# Fitting a nanobody to a DUF2188 domain

Exposed aromatic rings offer a binder something to bury, while charged and polar groups cost energy to strip of water unless they find new partners. This site, on a DUF2188 domain-containing protein from Pseudomonadaceae, mixes both kinds of chemistry across strands, loops and helices.

The target sequence is: MTLALKCIVKFDGAGFWTNTVKGKRASCTANDRTAAERLADRLFGEGKATVKQQSSEPGDRDKYIASRWLLTGEALLSGQEQSHA

The starting nanobody is: QVQLVESGGGVVQPGRSLRLSCAASGSISNVAFMGWYRQAPGKQRELVASIRISNGKTNYADSVKGRFTISRDNSKNTMYLQMNSLKPEDTAVYYCYAYDLSGLIGGYLRNTFYWGQGTQVTVSS

Every structure and binding outcome here comes from prediction, and none has been measured. Numbering runs sequentially along each chain rather than following an antibody scheme.

At the outset, the binder's F33, Y97, Y99 and F113 meet the target's F11, with the last two also reaching F16. CDR1 and CDR2 approach the target's Y64, and the long CDR3 runs along target residues Q53 to S56. Each mutant is compared with the parent sequence, meaning the best design so far.

## L104G

L104G, placed in the parent sequence, is predicted to favor binding. This CDR3 leucine only grazes the target's S56, and glycine makes no lasting contact. The binder's N111, however, now reaches the target's F16. The loop may settle differently, though the contacts offer no firm explanation. L104G is carried forward.

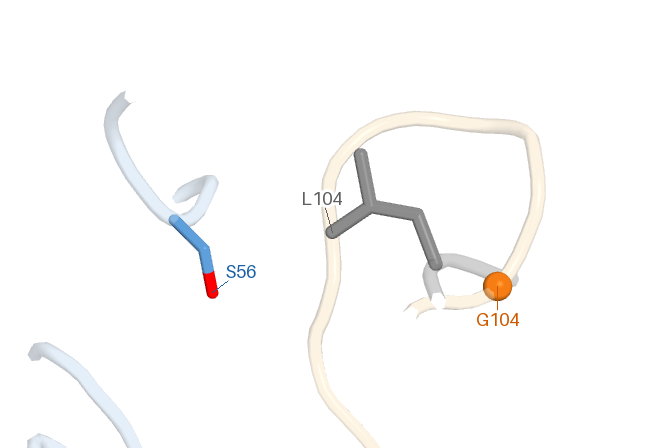
L104G beside target S56, with the old side chain in gray, the new one in orange and target residues in blue. The close-ups each come from a single predicted structure, whose polar contacts are dashed; the text goes by what most predictions agree on, which may be fewer bonds.

## G107L

G107L renders the binder less potent in the prediction. The main chain at this CDR3 position hydrogen-bonds to that of target S56. Leucine keeps the bond and adds contact with target S55, so no lost interaction explains the result. A greasy side chain may simply gain little against a serine. Glycine stays.

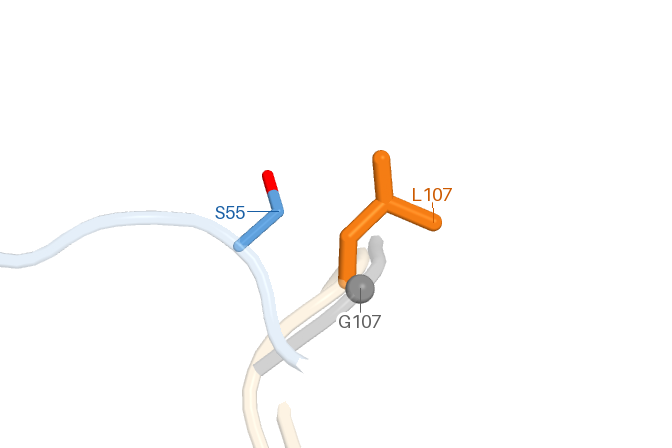
G107L with target S55.

## Y99F

Swap in Y99F and the binder ends up weaker in the model. Either ring at this CDR3 position lies against the target's F11 and F16, but the binder's nearby Y97 now loses touch with F11. The hydroxyl has no evident target partner, so any role it plays may be indirect. Tyrosine is retained.

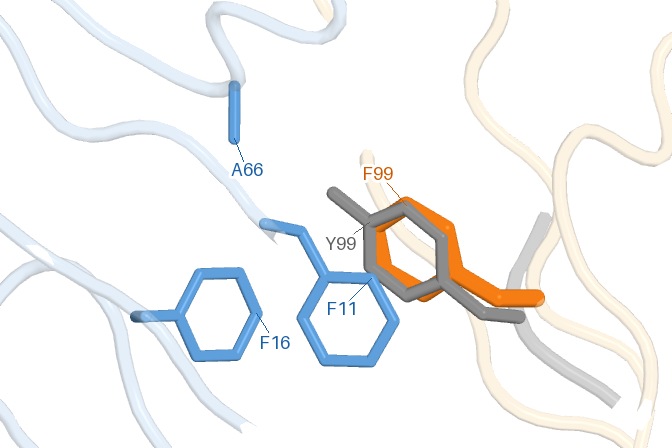
Y99F with target F11, F16 and A66.

## S54Y

After S54Y, the binder is predicted to hold the target more loosely than the parent sequence does. The CDR2 serine hydrogen-bonds to target Y64, whereas tyrosine merely brushes it. The large ring apparently finds no useful surface here, and the mutation is dropped.

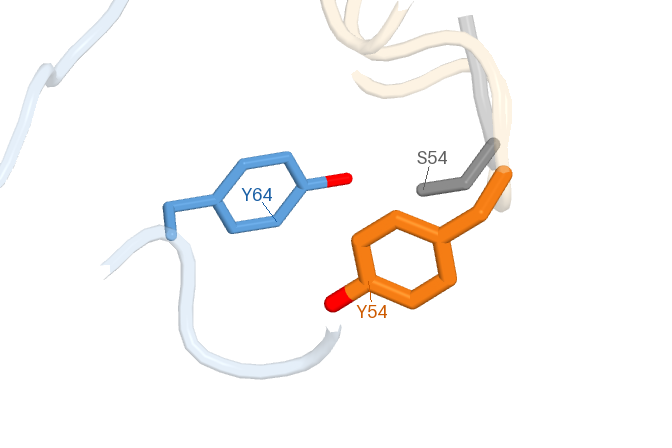
S54Y with target Y64.

## F33Q, S50I, Y108H and F113H

Together, F33Q, S50I, Y108H and F113H appear severely detrimental to predicted binding. In CDR1, F33 spans the target's F11, D12, G13 and Y64; glutamine keeps the Y64 contact and bonds to the F11 backbone, but covers less. In CDR2, I50 fits only loosely where serine sits against target G13. In CDR3, H108 gives up target S55 while bonding to the backbone of Q54, and H113 loses target F16.

The binder's Y97 and N111 also lose their hydrogen bonds, and Y99 slips off target F16. New polar contacts probably cannot repay the lost aromatic cover, although no single mutation can be blamed. The set is discarded.

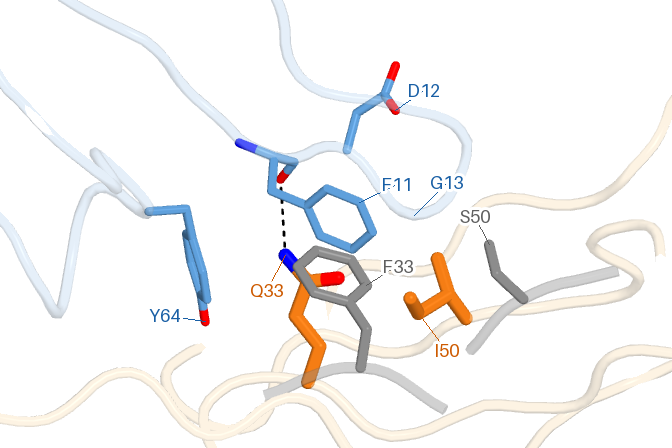
F33Q and S50I with target F11, D12, G13 and Y64.

## N30G, S54A, G107K and N111Y

The combination of N30G, S54A, G107K and N111Y is predicted to favor binding. In CDR1, G30 gives up a backbone hydrogen bond to target R61, which now bonds to the backbone of the binder's S102. In CDR2, A54 surrenders the hydrogen bond to target Y64. K107 keeps the main-chain pairing with target S56 and adds contact with S55.

In CDR3, Y111 preserves asparagine's contact with target F16 and its hydrogen bond to D32, while laying its ring against D32 and A66. Tyrosine suits such a mixed pocket, offering both a broad face and a hydroxyl. It is a plausible contributor, but the gain belongs to the group, and all four mutations enter the parent sequence.

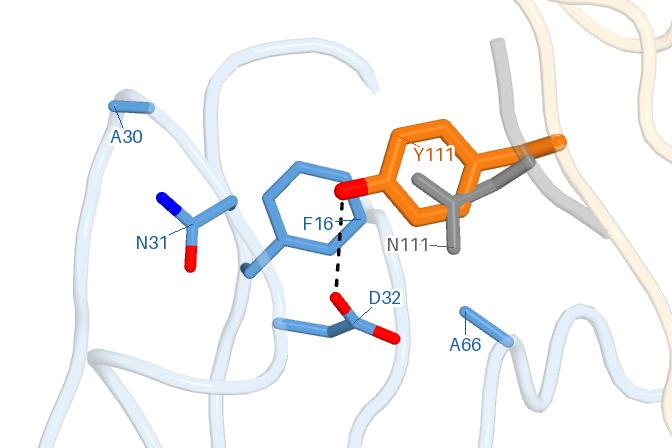
N111Y with target F16, A30, N31, D32 and A66.

## G103A

G103A makes the binder less potent in the model. This CDR3 glycine just skims target R61, and alanine has no persistent contact. The backbone bond to R61 shifts from the binder's S102 to G30, while L109 loses target S56 and Y111 loses target A66. Such scattered changes suggest that the methyl group disturbs the loop's shape. Glycine is kept.

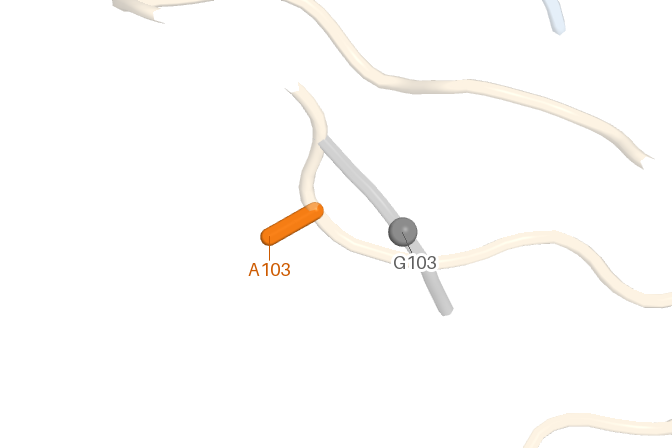
G103A, with no target residue close enough to be drawn.

## S50Y, Y99F, L101I and G103D

Swap in S50Y, Y99F, L101I and G103D, and the binder ends up far weaker in the prediction. Y50 extends from target G13 to D12, bonding to the latter's backbone, and F99 keeps both target phenylalanines. The conspicuous loss is in CDR3: L101 lies against target R61 and Y64 and makes a backbone bond to R61, whereas I101 touches only A66.

D103 forms no salt bridge with target R61, and the binder's S102 loses its bond to that residue. Branching next to the backbone at 101 and the loss of glycine may both reshape the loop. None of these mutations is kept.

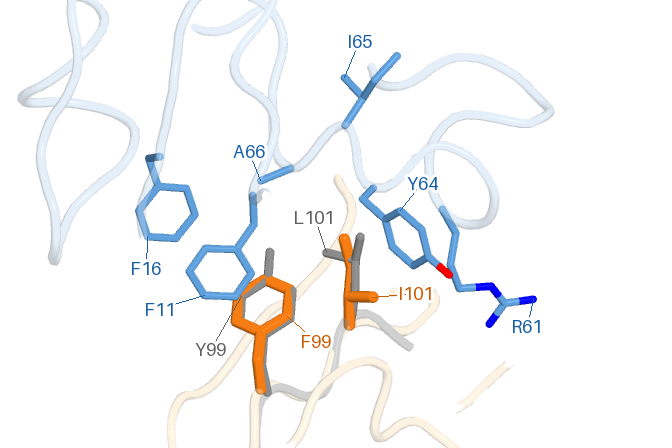
L101I and Y99F with target F11, F16, R61, Y64, I65 and A66.

## R52S, Y99M, G103Y and Y108Q

After R52S, Y99M, G103Y and Y108Q, the modelled grip is looser than that of the parent sequence. In CDR2, S52 keeps arginine's contact with target Y64 and adds a hydrogen bond. M99 still touches target F11 and F16, and Y103 bonds to the backbone of target E57 and R61. Q108 bonds to target S56 but abandons Q53 and Q54.

Meanwhile the binder's Y97 loses target F11, S102 loses R61, and K107 loses S55. Exposed hydrogen bonds largely replace bonds to water, which may be why the new ones do not compensate. The parent sequence stands.

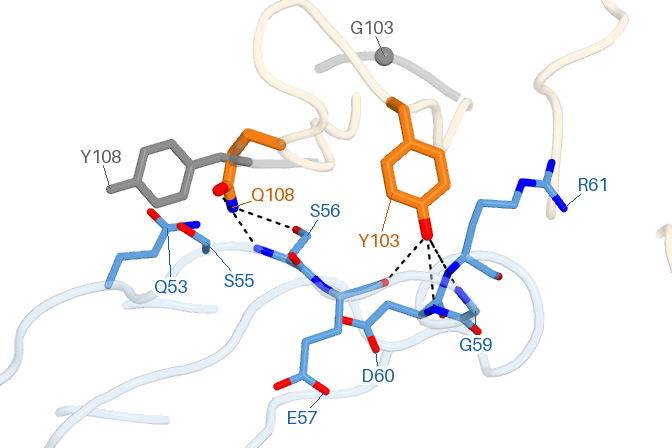
Y108Q and G103Y with target Q53, S55, S56, E57, G59, D60 and R61.

## F33W, Y97S, Y108W and F113Q

F33W, Y97S, Y108W and F113Q together appear highly detrimental to predicted binding. The model cannot place this mutant reliably, so its contacts are unknown. In the parent sequence, F33, Y97 and F113 all meet target F11, and Y108 covers target Q53 to S55. Removing two rings and enlarging two others could plausibly spoil that fit. The set is rejected.

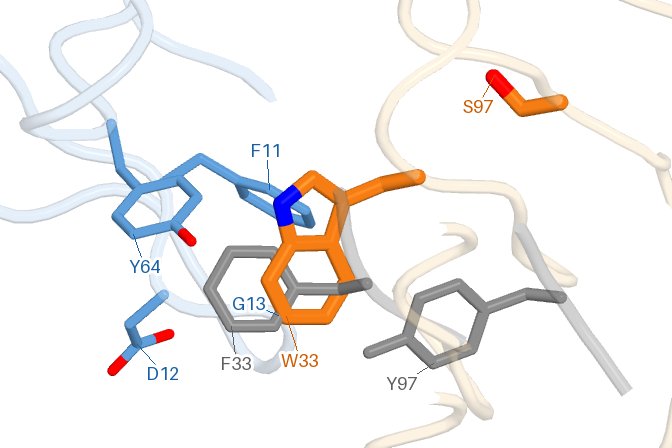
F33W and Y97S with target F11, D12, G13 and Y64, in an uncertain pose.

## Y99F

It seems that Y99F, placed in the present parent sequence, is unfavorable to predicted binding. Phenylalanine again keeps target F11 and F16, and this time no other contact changes. The preference for tyrosine thus holds in two backgrounds, though the contacts do not explain it. Y99 stays.

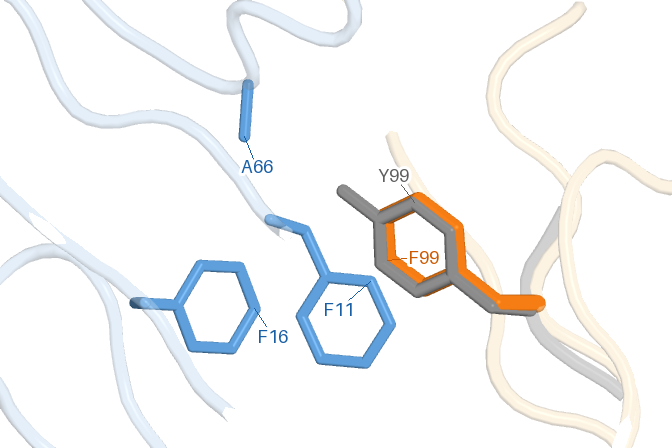
Y99F with target F11, F16 and A66.

## Y111H

Y111H renders the binder less potent, as computed. Histidine reproduces the contacts with target F16, D32 and A66, including the hydrogen bond to D32, while the binder's S102 loses its bond to target R61. The smaller, more polar ring may fill the pocket less well despite having the same neighbors. Tyrosine is retained.

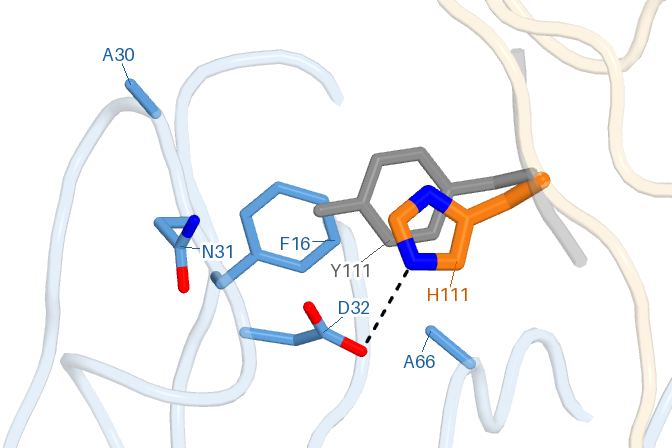
Y111H with target F16, A30, N31, D32 and A66.

## R52V, Y97H, Y99V and K107L

With R52V, Y97H, Y99V and K107L swapped in, the binder is predicted to be much weaker. V52 scarcely reaches target Y64. H97 loses both tyrosine's contact with target F11 and its bond to the G13 backbone, and V99 keeps F11 but not F16. L107 preserves lysine's contacts with target S55 and S56.

The binder's A32, F33 and S50 also lose contact with target Y64, D12 and G13, respectively. Shorter side chains seem to loosen this whole side of the interface, even though Y111 now reaches target F11. The mutant is set aside.

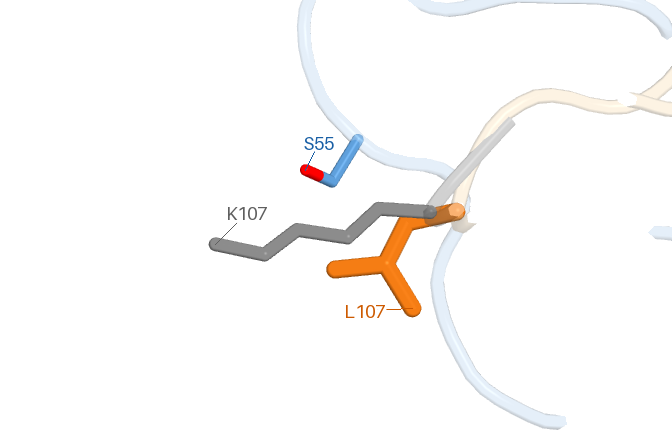
K107L with target S55.

## G104L

After G104L, the binder is predicted to hold the target more tightly than the parent sequence does. Neither residue makes lasting contact with the target, but the binder's S50 regains a hydrogen bond, present at the start, to the backbone of target G13.

This reverses L104G, itself a predicted improvement before positions 30, 54, 107 and 111 changed. The preference at 104 therefore seems to depend on context, perhaps through the conformation of CDR3. Leucine is carried forward.

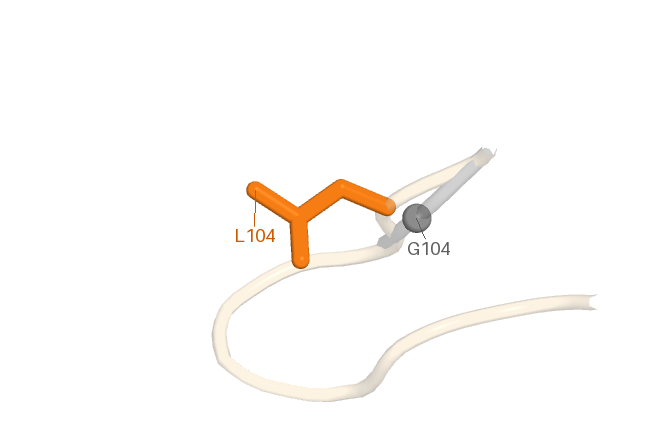
G104L, with no target residue near enough to be drawn.

## R52Y

R52Y appears detrimental to binding in the model. Tyrosine touches target Y64 as arginine does, but the binder's S50 loses its bond to target G13, L101 loses its packing against R61, and Y111 loses A66. Arginine's long, flexible side chain may reach Y64 without displacing its neighbors as a rigid ring could. R52 remains.

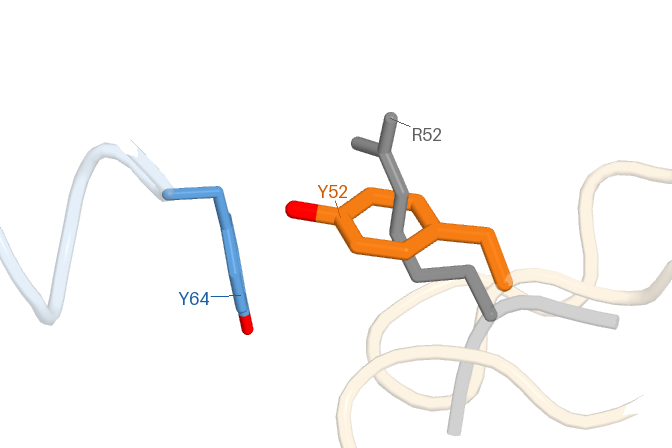
R52Y with target Y64.

## Y108I

Y108I, introduced into the parent sequence, is predicted to be unfavorable to binding. Tyrosine lies along target Q53, Q54 and S55, while isoleucine makes only glancing contact with this stretch. A broad ring with a polar tip probably suits the polar surface better than a short, branched hydrocarbon. Y108 is kept.

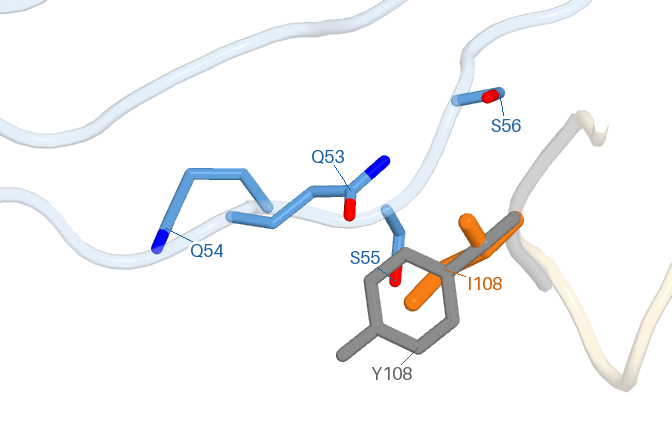
Y108I with target Q53, Q54, S55 and S56.

## S50T, R52K, L109R and Y111N

S50T, R52K, L109R and Y111N render the binder far less potent in the prediction. T50 still touches target G13 but lacks serine's hydrogen bond, and K52 stays against target Y64. In CDR3, R109 keeps the backbone bond to target S56 but trades leucine's packing against S56 and D60 for A66. It also remains beside target R61, where like charges may repel.

N111 bonds to target D32 and the A66 backbone but no longer covers F16. The losses cannot be apportioned among these mutations, and none is kept.

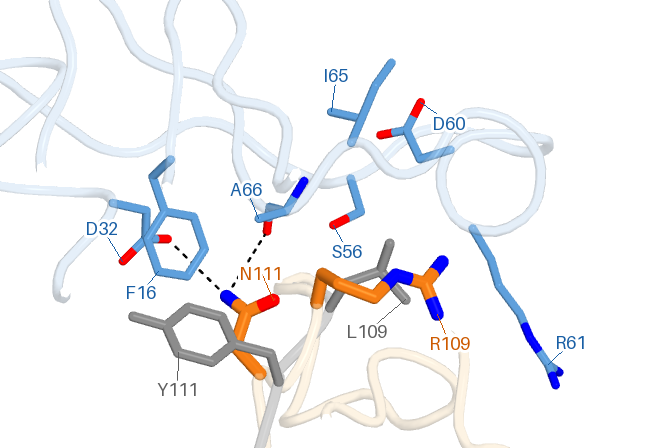
L109R and Y111N with target F16, D32, S56, D60, R61, I65 and A66.

## F33S

Swap in F33S and the binder ends up far weaker in the model. Phenylalanine bridges target F11, D12, G13 and Y64, whereas serine only brushes F11. The binder's framework L47 gains contact with target G13, but S50 loses its bond there and Y111 loses target A66. So large a penalty from one mutation suggests that this ring anchors the interface. F33 stays.

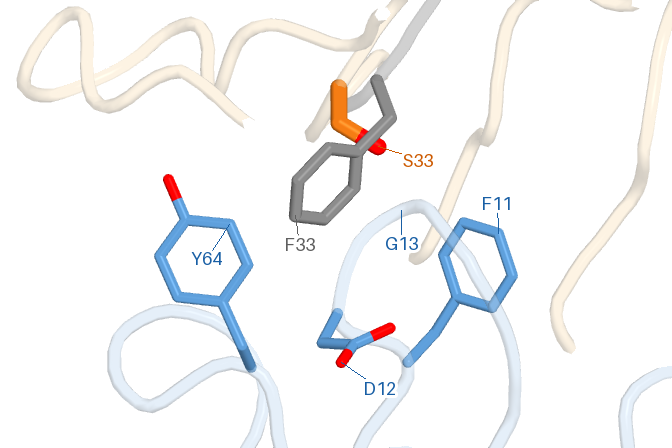
F33S with target F11, D12, G13 and Y64.

## What this target wants from a binder

The best design carries N30G, S54A, G107K and N111Y, with leucine restored at 104. It is predicted to bind far better than the starting nanobody, and its interface is modelled with confidence.

Its sequence is: QVQLVESGGGVVQPGRSLRLSCAASGSISGVAFMGWYRQAPGKQRELVASIRIANGKTNYADSVKGRFTISRDNSKNTMYLQMNSLKPEDTAVYYCYAYDLSGLIGKYLRYTFYWGQGTQVTVSS

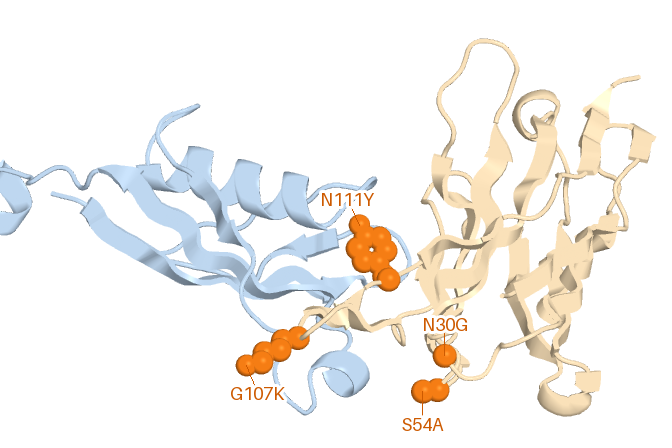
The final complex, with the target in pale blue, the binder in pale orange and side chains that differ from the start as orange spheres.

The predictions favor aromatic cover over the target's F11 and F16. The clearest requirement is the binder's F33, which links F11 to Y64. Tyrosine is preferred to phenylalanine at 99, and to histidine at 111, where it both covers target F16 and bonds to D32. Y97 and F113 complete the cluster, although they are only ever changed alongside other residues.

Around this core, the predictions favor tyrosine at 108 along target Q53 to S55, arginine at 52 against target Y64, and glycine at 103. The best design also has small residues at 50 and 54, leucines at 101 and 109 beside target R61, and main-chain bonds from 107 and 109 to target S56. Position 104 is best judged afresh in each background.

The changes to avoid, by these predictions, are shrinking the interface rings, placing a bulky ring at 52 or 54, and trading broad packing for exposed hydrogen bonds. Even a mutation that preserves its own contacts can lower predicted binding, often with losses elsewhere in the interface.